The target was a transcriptional regulator from Pontibacter, possibly a single domain of it.

Target sequence: MECPTQPLLWFFTAIRRDPRIGPSHIALYAALYRRWLEQAGTDPVLGYSHELMPAAKLCSSGTYHRVLRELHAYGYVRYVPSYNRLRPSQIFLHPESRGRK

Starting minibinder: DKNKVKDILIQRNKEYGGRHMRVIFFYEDGSRNSAWLIFKTKKEAEKAKEIIEREARGKSAREVAKLIKKKFPNADIELFIRENGKYTTEEIKQ

Modelled complex:
């Protein structure tokens, strides 16, 4: 049996009592979620910052990377950085990547 | 990777000269896996798309990825396989 979780609904439920999450985190997650939908609900979303920053209304690369790392550290995404400049990073939205119980 | 591909969706990324391609594999049970492919040229990506569209059904995602790697040895191919609720990433070599 498939146990589908809608990442956006899960995200907004999970952040209700998390004071660490601000508008930039929400905007970035929404931008990631939109990309995830465009690829038929499959992980990962590829971290092309030049595409994601404007979609999330983030003005600097430093803010983008900080917010992305915070989403990872807080358990909302799994962020796998790329050490190959020819490949984008990978961002997983699926619940099992977030340490599902 | 025992599941046999029922259908596919191929998405091209216009950045990077059209050399990047994502393939989503749909299975009979409603589950999905994907691959990320980077080719040396746009032409190779176009040819790979045609091959996948023609030959993917009835094969596993790994079989499809290995077929493409054999025809385009310089392509970088990663599979993202979901098994038992977990995603694994596999780089396809040779």
């Amino acid at each position: 049996m498939e146990c589908p979780t809608q990442p956006l609904l899960w995200f907004f439920t999970a952040i209700r009592r998390d004071p660490r999450i601000g508008p930039s985190h929400i905007a970035l997650y929404a931008a990631l979620y939109r990309r995830w939908l465009e690829q038929a609900g499959t992980d990962p979303v590829l971290g092309y910052s030049h595409e994601l920053m404007p979609a999330a209304k983030l003005c600097s690369s430093g803010t983008y990377h900080r917010v992305l790392r915070e989403l990872h550290a807080y358990g909302y995404v799994r962020y796998v950085p790329s050490y190959n400049r020819l490949r984008p990073s990978q961002i997983f939205l699926h619940p099992e990547s977030r340490g599902r119980k | 990777d025992k599941n046999k591909v029922k259908d596919i969706l191929i998405q091209r990324n216009k950045e990077y000269g059209g050399r990047h391609m994502r393939v989503i594999f749909f299975y009979e049970d409603g589950s999905r896996n994907s691959a990320w492919l980077i080719f040396k040229t746009k032409k190779e990506a176009e040819k790979a798309k045609e091959i996948i569209e023609r030959e993917a059904r009835g094969k596993s995602a790994r079989e499809v990825a290995k077929l493409i790697k054999k025809k385009f040895p310089n392509a970088d191919i990663e599979l993202f396989i979901r098994e038992n609720g977990k995603y694994t990433t596999e780089e396809i070599k040779q």

All structures and effects described here were computed, and none has been confirmed by experiment.

The I24M mutant came out behind the starting design in the prediction. Ile24, on the binder's second strand, had rested against Gln39 in a target helix. With methionine there, the model could not place the binder reliably. A compact, branched side chain may fit this spot better than a longer, flexible one.

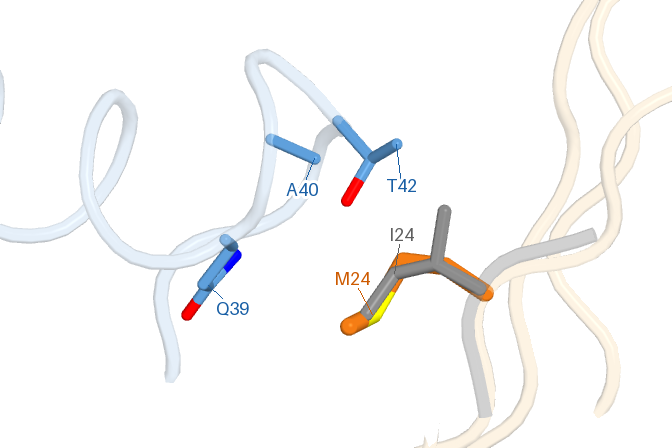
Close-up of I24M near target Gln39, Ala40 and Thr42, with the old side chain gray, the new one orange and target residues blue. Only one of the repeated predictions is pictured each time, with dashes for its possible hydrogen bonds; the text counts only contacts that most of the models share.

I24K+E91D was a far poorer predicted binder and had no dependable docked structure. Lysine put a long, charged side chain where Ile24 had met target Gln39, while aspartate shortened the binder's Glu91, which had only grazed target Arg87. Burying a charge at position 24 could be costly, but the two substitutions were not separated.

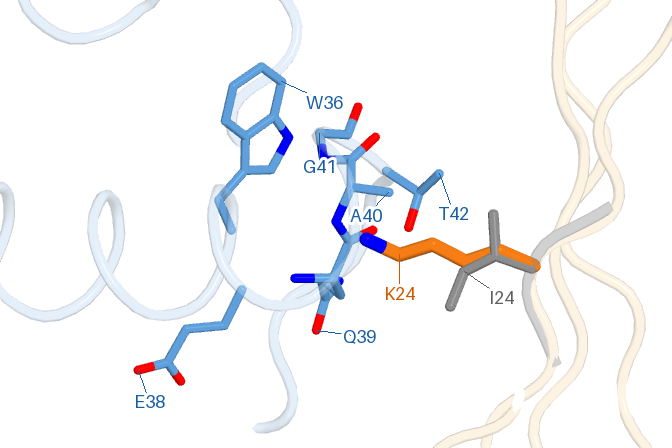
I24K laid onto the earlier design's pose, near target Gln39, Ala40 and Thr42.

By the model, H20I+G30D was much less likely to bind, and its position on the target was uncertain. Isoleucine could not make the hydrogen bond that the binder's His20 had formed with target Tyr48. Gly30, on the third strand, had no lasting target contact, although replacing a glycine can strain a fold. Either change may have been responsible.

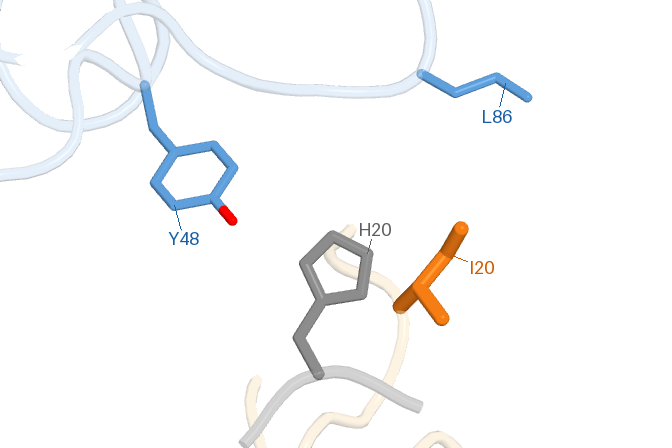
H20I laid onto the earlier design's pose, beside target Tyr48 and Leu86.

F80W+R82D, both on the binder's fourth strand, was expected to reduce affinity. Phe80 had lain against target Pro44 and Gln90, and the larger tryptophan kept only Gln90. Arg82 had brushed target His94, whereas aspartate made no stable contact. The binder's Lys14 and Glu15 picked up contacts around target His50 and Glu51, but others with Glu38, Gln39 and Tyr48 were lost. The cost could not be divided between the substitutions.

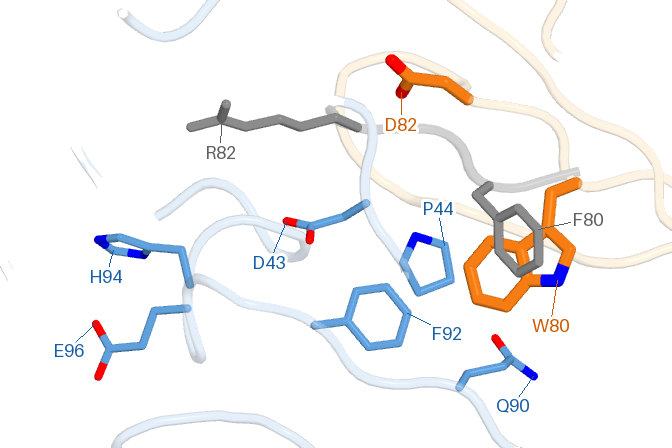
F80W+R82D, with target Pro44, Gln90 and His94 among the surrounding residues.

Y87Q came out ahead in the prediction and became the working design. Tyr87, on the binder's fifth strand, had touched target Asp43 and Phe92, and glutamine retained only Phe92. Elsewhere, the binder's Glu15 settled against target His50, and its Arg32 left target Thr42. A slimmer polar side chain may be easier to accommodate here, though the contacts do not clearly explain the gain.

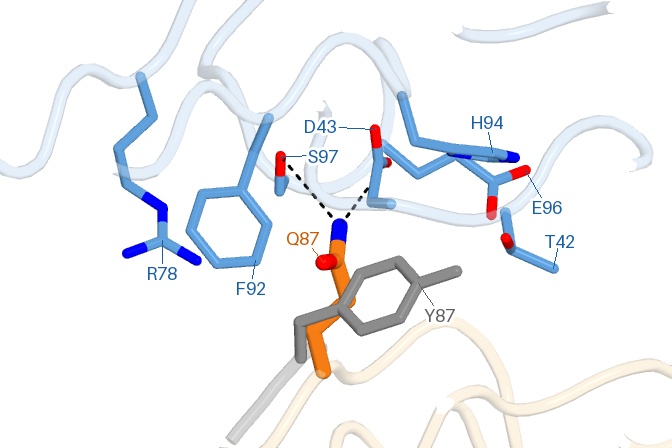
Y87Q, with nearby target residues including Asp43 and Phe92.

N13S left predicted binding essentially unchanged and was not kept. On the binder's first strand, serine did what asparagine had done, touching target Tyr48 and hydrogen bonding to Glu51. New contacts from the binder's Glu15 to target Tyr48 and from its Tyr16 to target Leu86 brought no net benefit. Either small polar residue appeared to serve.

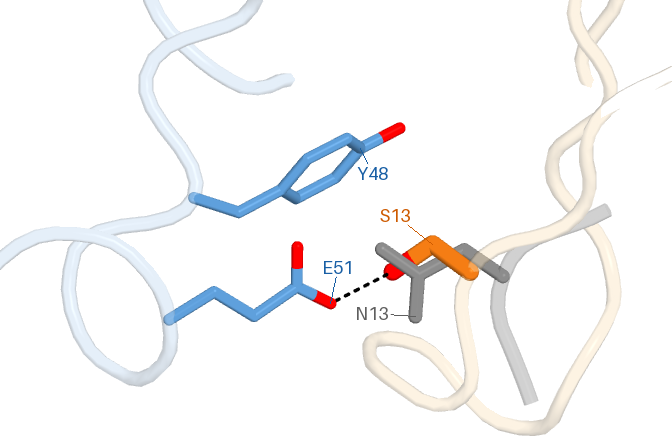
N13S beside target Tyr48 and Glu51.

R12M+W36E was a better predicted binder and replaced the working design. Binder position 12 had no persistent target contact as arginine or methionine. Trp36, on the third strand, had covered target Leu46, Arg87 and Pro88, while glutamate kept Leu46 and hydrogen bonded to Tyr48. The binder's Glu91 gained a salt bridge to target Arg87, its Ser34 met target Thr42, and its Arg22 moved from target Gln39 to Thr42. An acid plausibly suits the neighborhood of target Arg87, but neither substitution was tested alone.

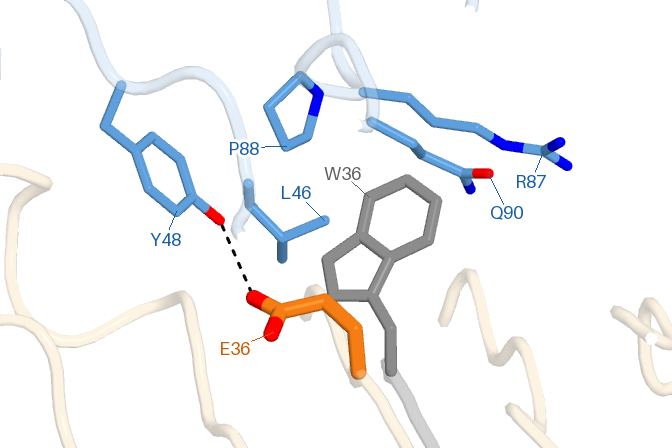
W36E among target Leu46, Tyr48, Arg87, Pro88 and Gln90.

H20N+R82Y fell far behind the working design in the prediction, with no trustworthy placement on the target. The binder's His20 had both leaned on and hydrogen bonded to target Tyr48. Its Arg82 by now formed salt bridges with target Glu2 and Glu96 and lay against His94. Asparagine lacks histidine's ring and tyrosine lacks arginine's charge, so two separate patches may have suffered at once.

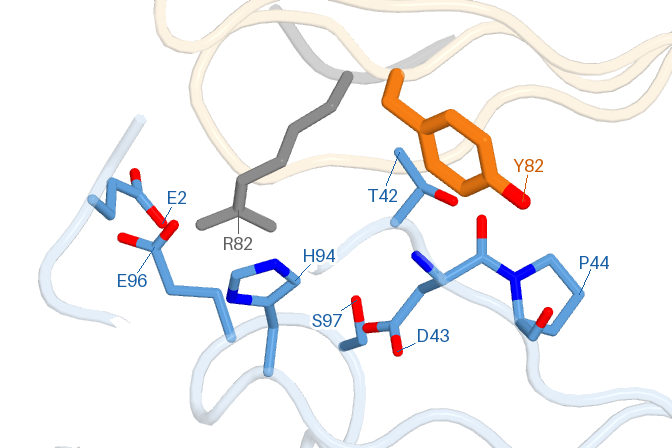
R82Y laid onto the earlier design's pose, near target Glu2, His94 and Glu96.

R82V alone was expected to reduce affinity. Short and uncharged, valine kept none of the arginine's contacts with target Glu2, Glu96 or His94. The binder's Glu15, Arg22 and Arg32 gained contacts with target His50, Gln39 and Thr42 respectively, while its Ser34 lost Thr42. The gains apparently did not make up for the missing salt bridges.

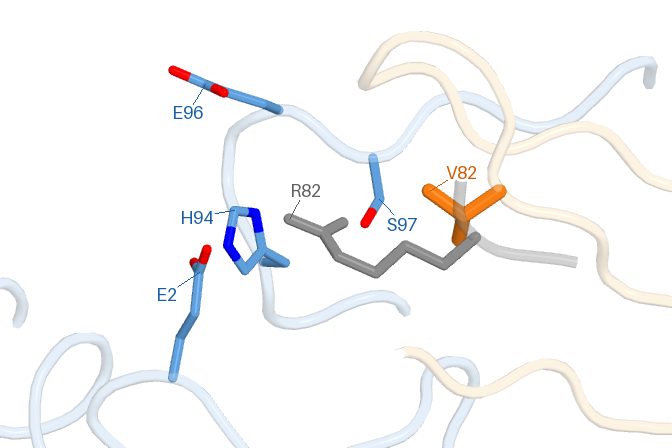
R82V with target Glu2, His94, Glu96 and Ser97.

The model also rated R82N less likely to bind than the working design. Like valine, asparagine held no regular contact with the target, and the binder's Arg22, Arg32 and Ser34 rearranged in much the same way. Polarity alone was therefore not enough. This acidic patch of the target probably called for arginine's reach and positive charge.

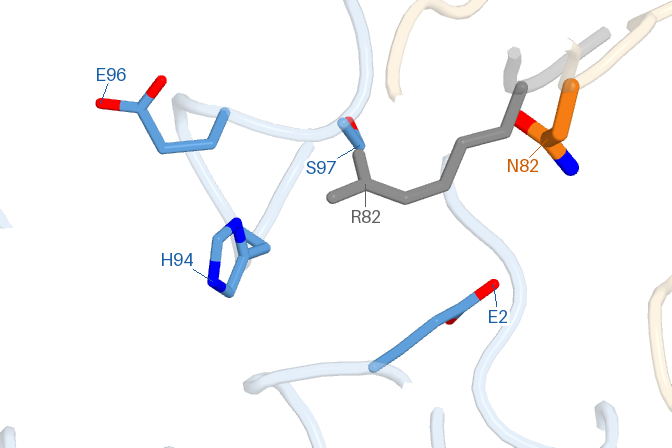
R82N with target Glu2, His94, Glu96 and Ser97.

T89L was a much poorer predicted binder. Thr89, on the binder's fifth strand, had only skimmed target Gln90 and Phe92, and leucine made no consistent contact. The binder's Gln87 lost target Phe92, its Arg82 lost Glu96 and its Ser34 lost Thr42, although the loop carrying Glu15 and Tyr16 gained contacts. Threonine favors strands, and the bulkier leucine may have disturbed how this edge of the sheet met the target.

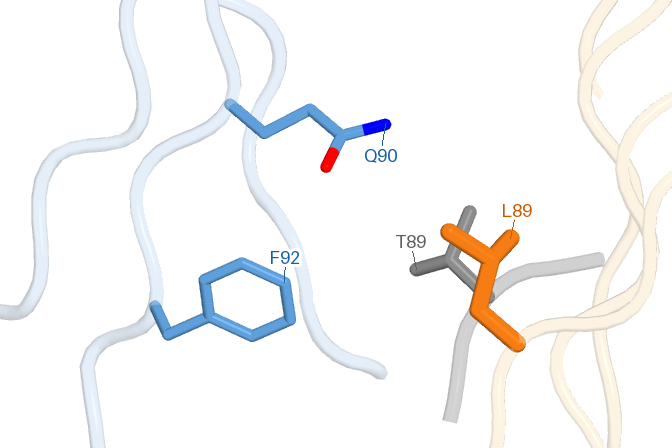
T89L near target Gln90 and Phe92.

With E78K, the design came out behind in the prediction. Glu78, on the binder's fourth strand, had formed a salt bridge with target Arg87 and a hydrogen bond with Gln90. Lysine lost both and, though it still touched Arg87, set one positive charge beside another. Trading attraction for repulsion was the likely cause.

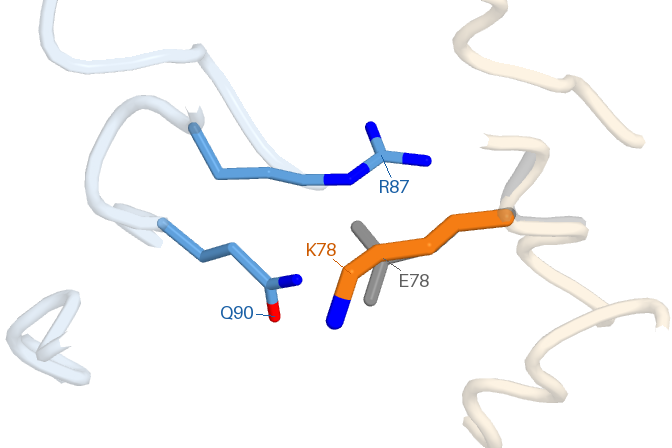
E78K beside target Arg87 and Gln90.

R32K+R82A was expected to lower affinity. On the binder's third strand, lysine preserved Arg32's contact with target Ala40, including the hydrogen bond to its backbone, and exchanged Met1 for Thr42. Alanine at 82 gave up target Glu2, Glu96 and His94. The valine and asparagine mutants suggested that losing Arg82 could account for the result, leaving lysine's own effect unknown.

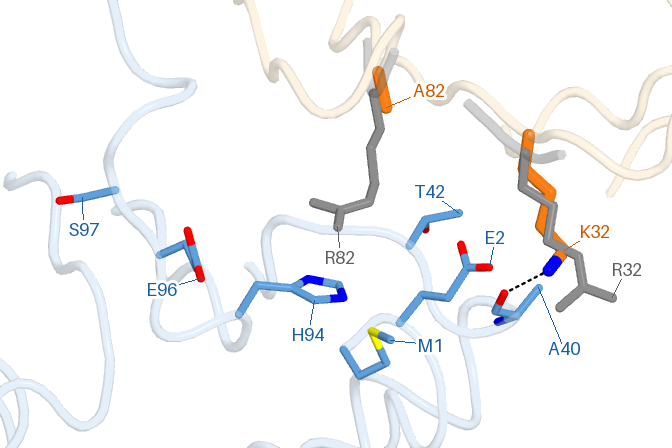
R32K+R82A, with target Met1, Glu2, Ala40, Thr42, His94 and Glu96.

I24F made the design far less likely to bind, by the model, and no convincing complex emerged. In the working design, Ile24 sat against target Gln39 and Thr42. An aromatic ring may simply be too large for that space. Taken with the methionine and lysine mutants, this pointed to a close fit around isoleucine that hydrophobicity alone could not reproduce.

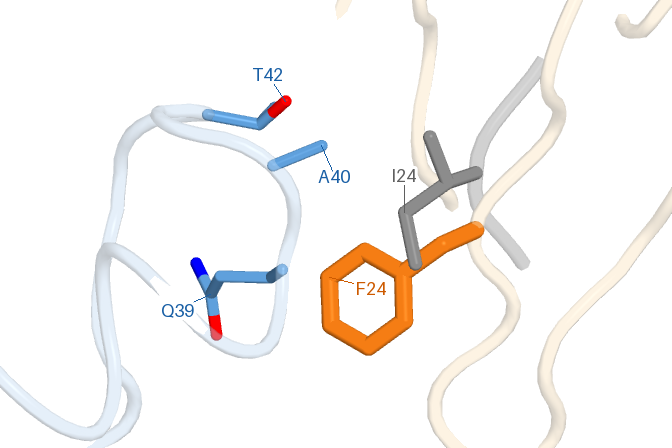
I24F near target Gln39, Ala40 and Thr42.

F80W on its own came out far behind in the prediction. Tryptophan again kept target Gln90 and lost Pro44, and the binder shifted on the target. Its Arg82 parted from target His94 and Glu96 and its Ser34 from Thr42, while its Glu15 gained contacts with Tyr48, Ser49 and His50. The larger ring seemed to displace the sheet, suggesting that it had also contributed to the earlier F80W+R82D result.

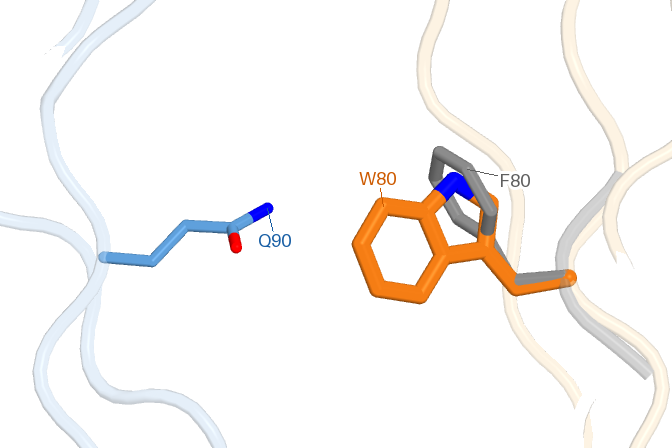
F80W near target Gln90, with the old binder laid onto the new pose.

R22L was expected to enhance affinity and became the working design. Arg22, on the binder's second strand, had hydrogen bonded to target Thr42 and the backbone of Pro44. Leucine instead nestled against Gln39 and Leu46, suggesting that nonpolar contact suited this site better than a charged group. The binder's Gln11 and Glu15 gained hydrogen bonds to target Arg35 and His50, and its Tyr16 met Leu86. The His20 hydrogen bond to target Tyr48 was lost, as were the side-chain contacts of binder Arg32 with Ala40 and Ser34 with Thr42.

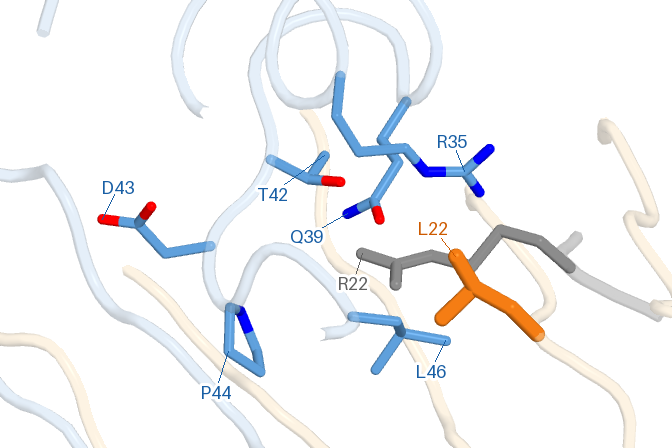
R22L among target Arg35, Gln39, Thr42, Asp43, Pro44 and Leu46.

The best design overall carried R12M+R22L+W36E+Y87Q. It was a far better predicted binder than the starting design, and its interface was modelled with confidence.

Final sequence: DKNKVKDILIQMNKEYGGRHMLVIFFYEDGSRNSAELIFKTKKEAEKAKEIIEREARGKSAREVAKLIKKKFPNADIELFIRENGKQTTEEIKQ

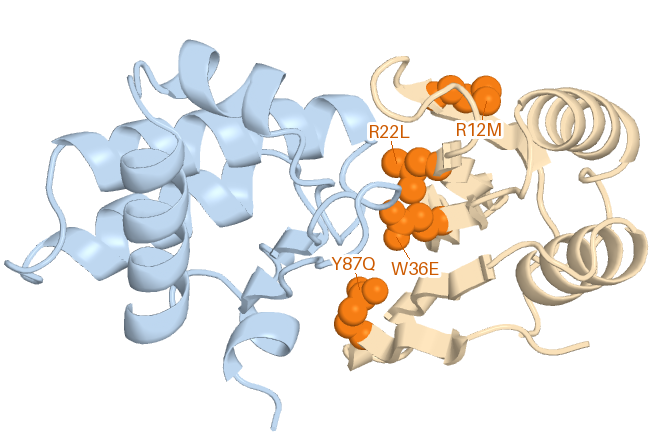
The final complex, with the target pale blue, the binder pale orange and side chains that differ from the start as orange spheres.

For this target, the predictions favor a binder sheet with closely fitted nonpolar side chains: Leu22 against target Gln39 and Leu46, Ile24 against Gln39, and Phe80 against Pro44 and Gln90. They also favor complementary charges, with binder Glu78 facing target Arg87 and Gln90, and Arg82 near the target's His94 and neighboring glutamates, although only its His94 contact remained in the final model. Binder Glu36, introduced alongside Met12, ended up at target Arg87 and Gln90. Near target Phe92, glutamine was preferred to tyrosine at binder position 87, and threonine to leucine at 89.

The rest of the modelled interface relied on binder Gln11, Asn13 and Glu15 for hydrogen bonds to the target's helices, with serine also acceptable at 13. Binder Tyr16, Arg19, His20 and Ile38 lined the target loop from Arg85 to Pro88, and Phe26 and Arg32 met target Ala40. The predictions argue against longer or bulkier residues at binder position 24, tryptophan at 80, a positive charge at 78 and short, uncharged residues at 82. Keeping His20 looks prudent, though it was only ever replaced together with another residue.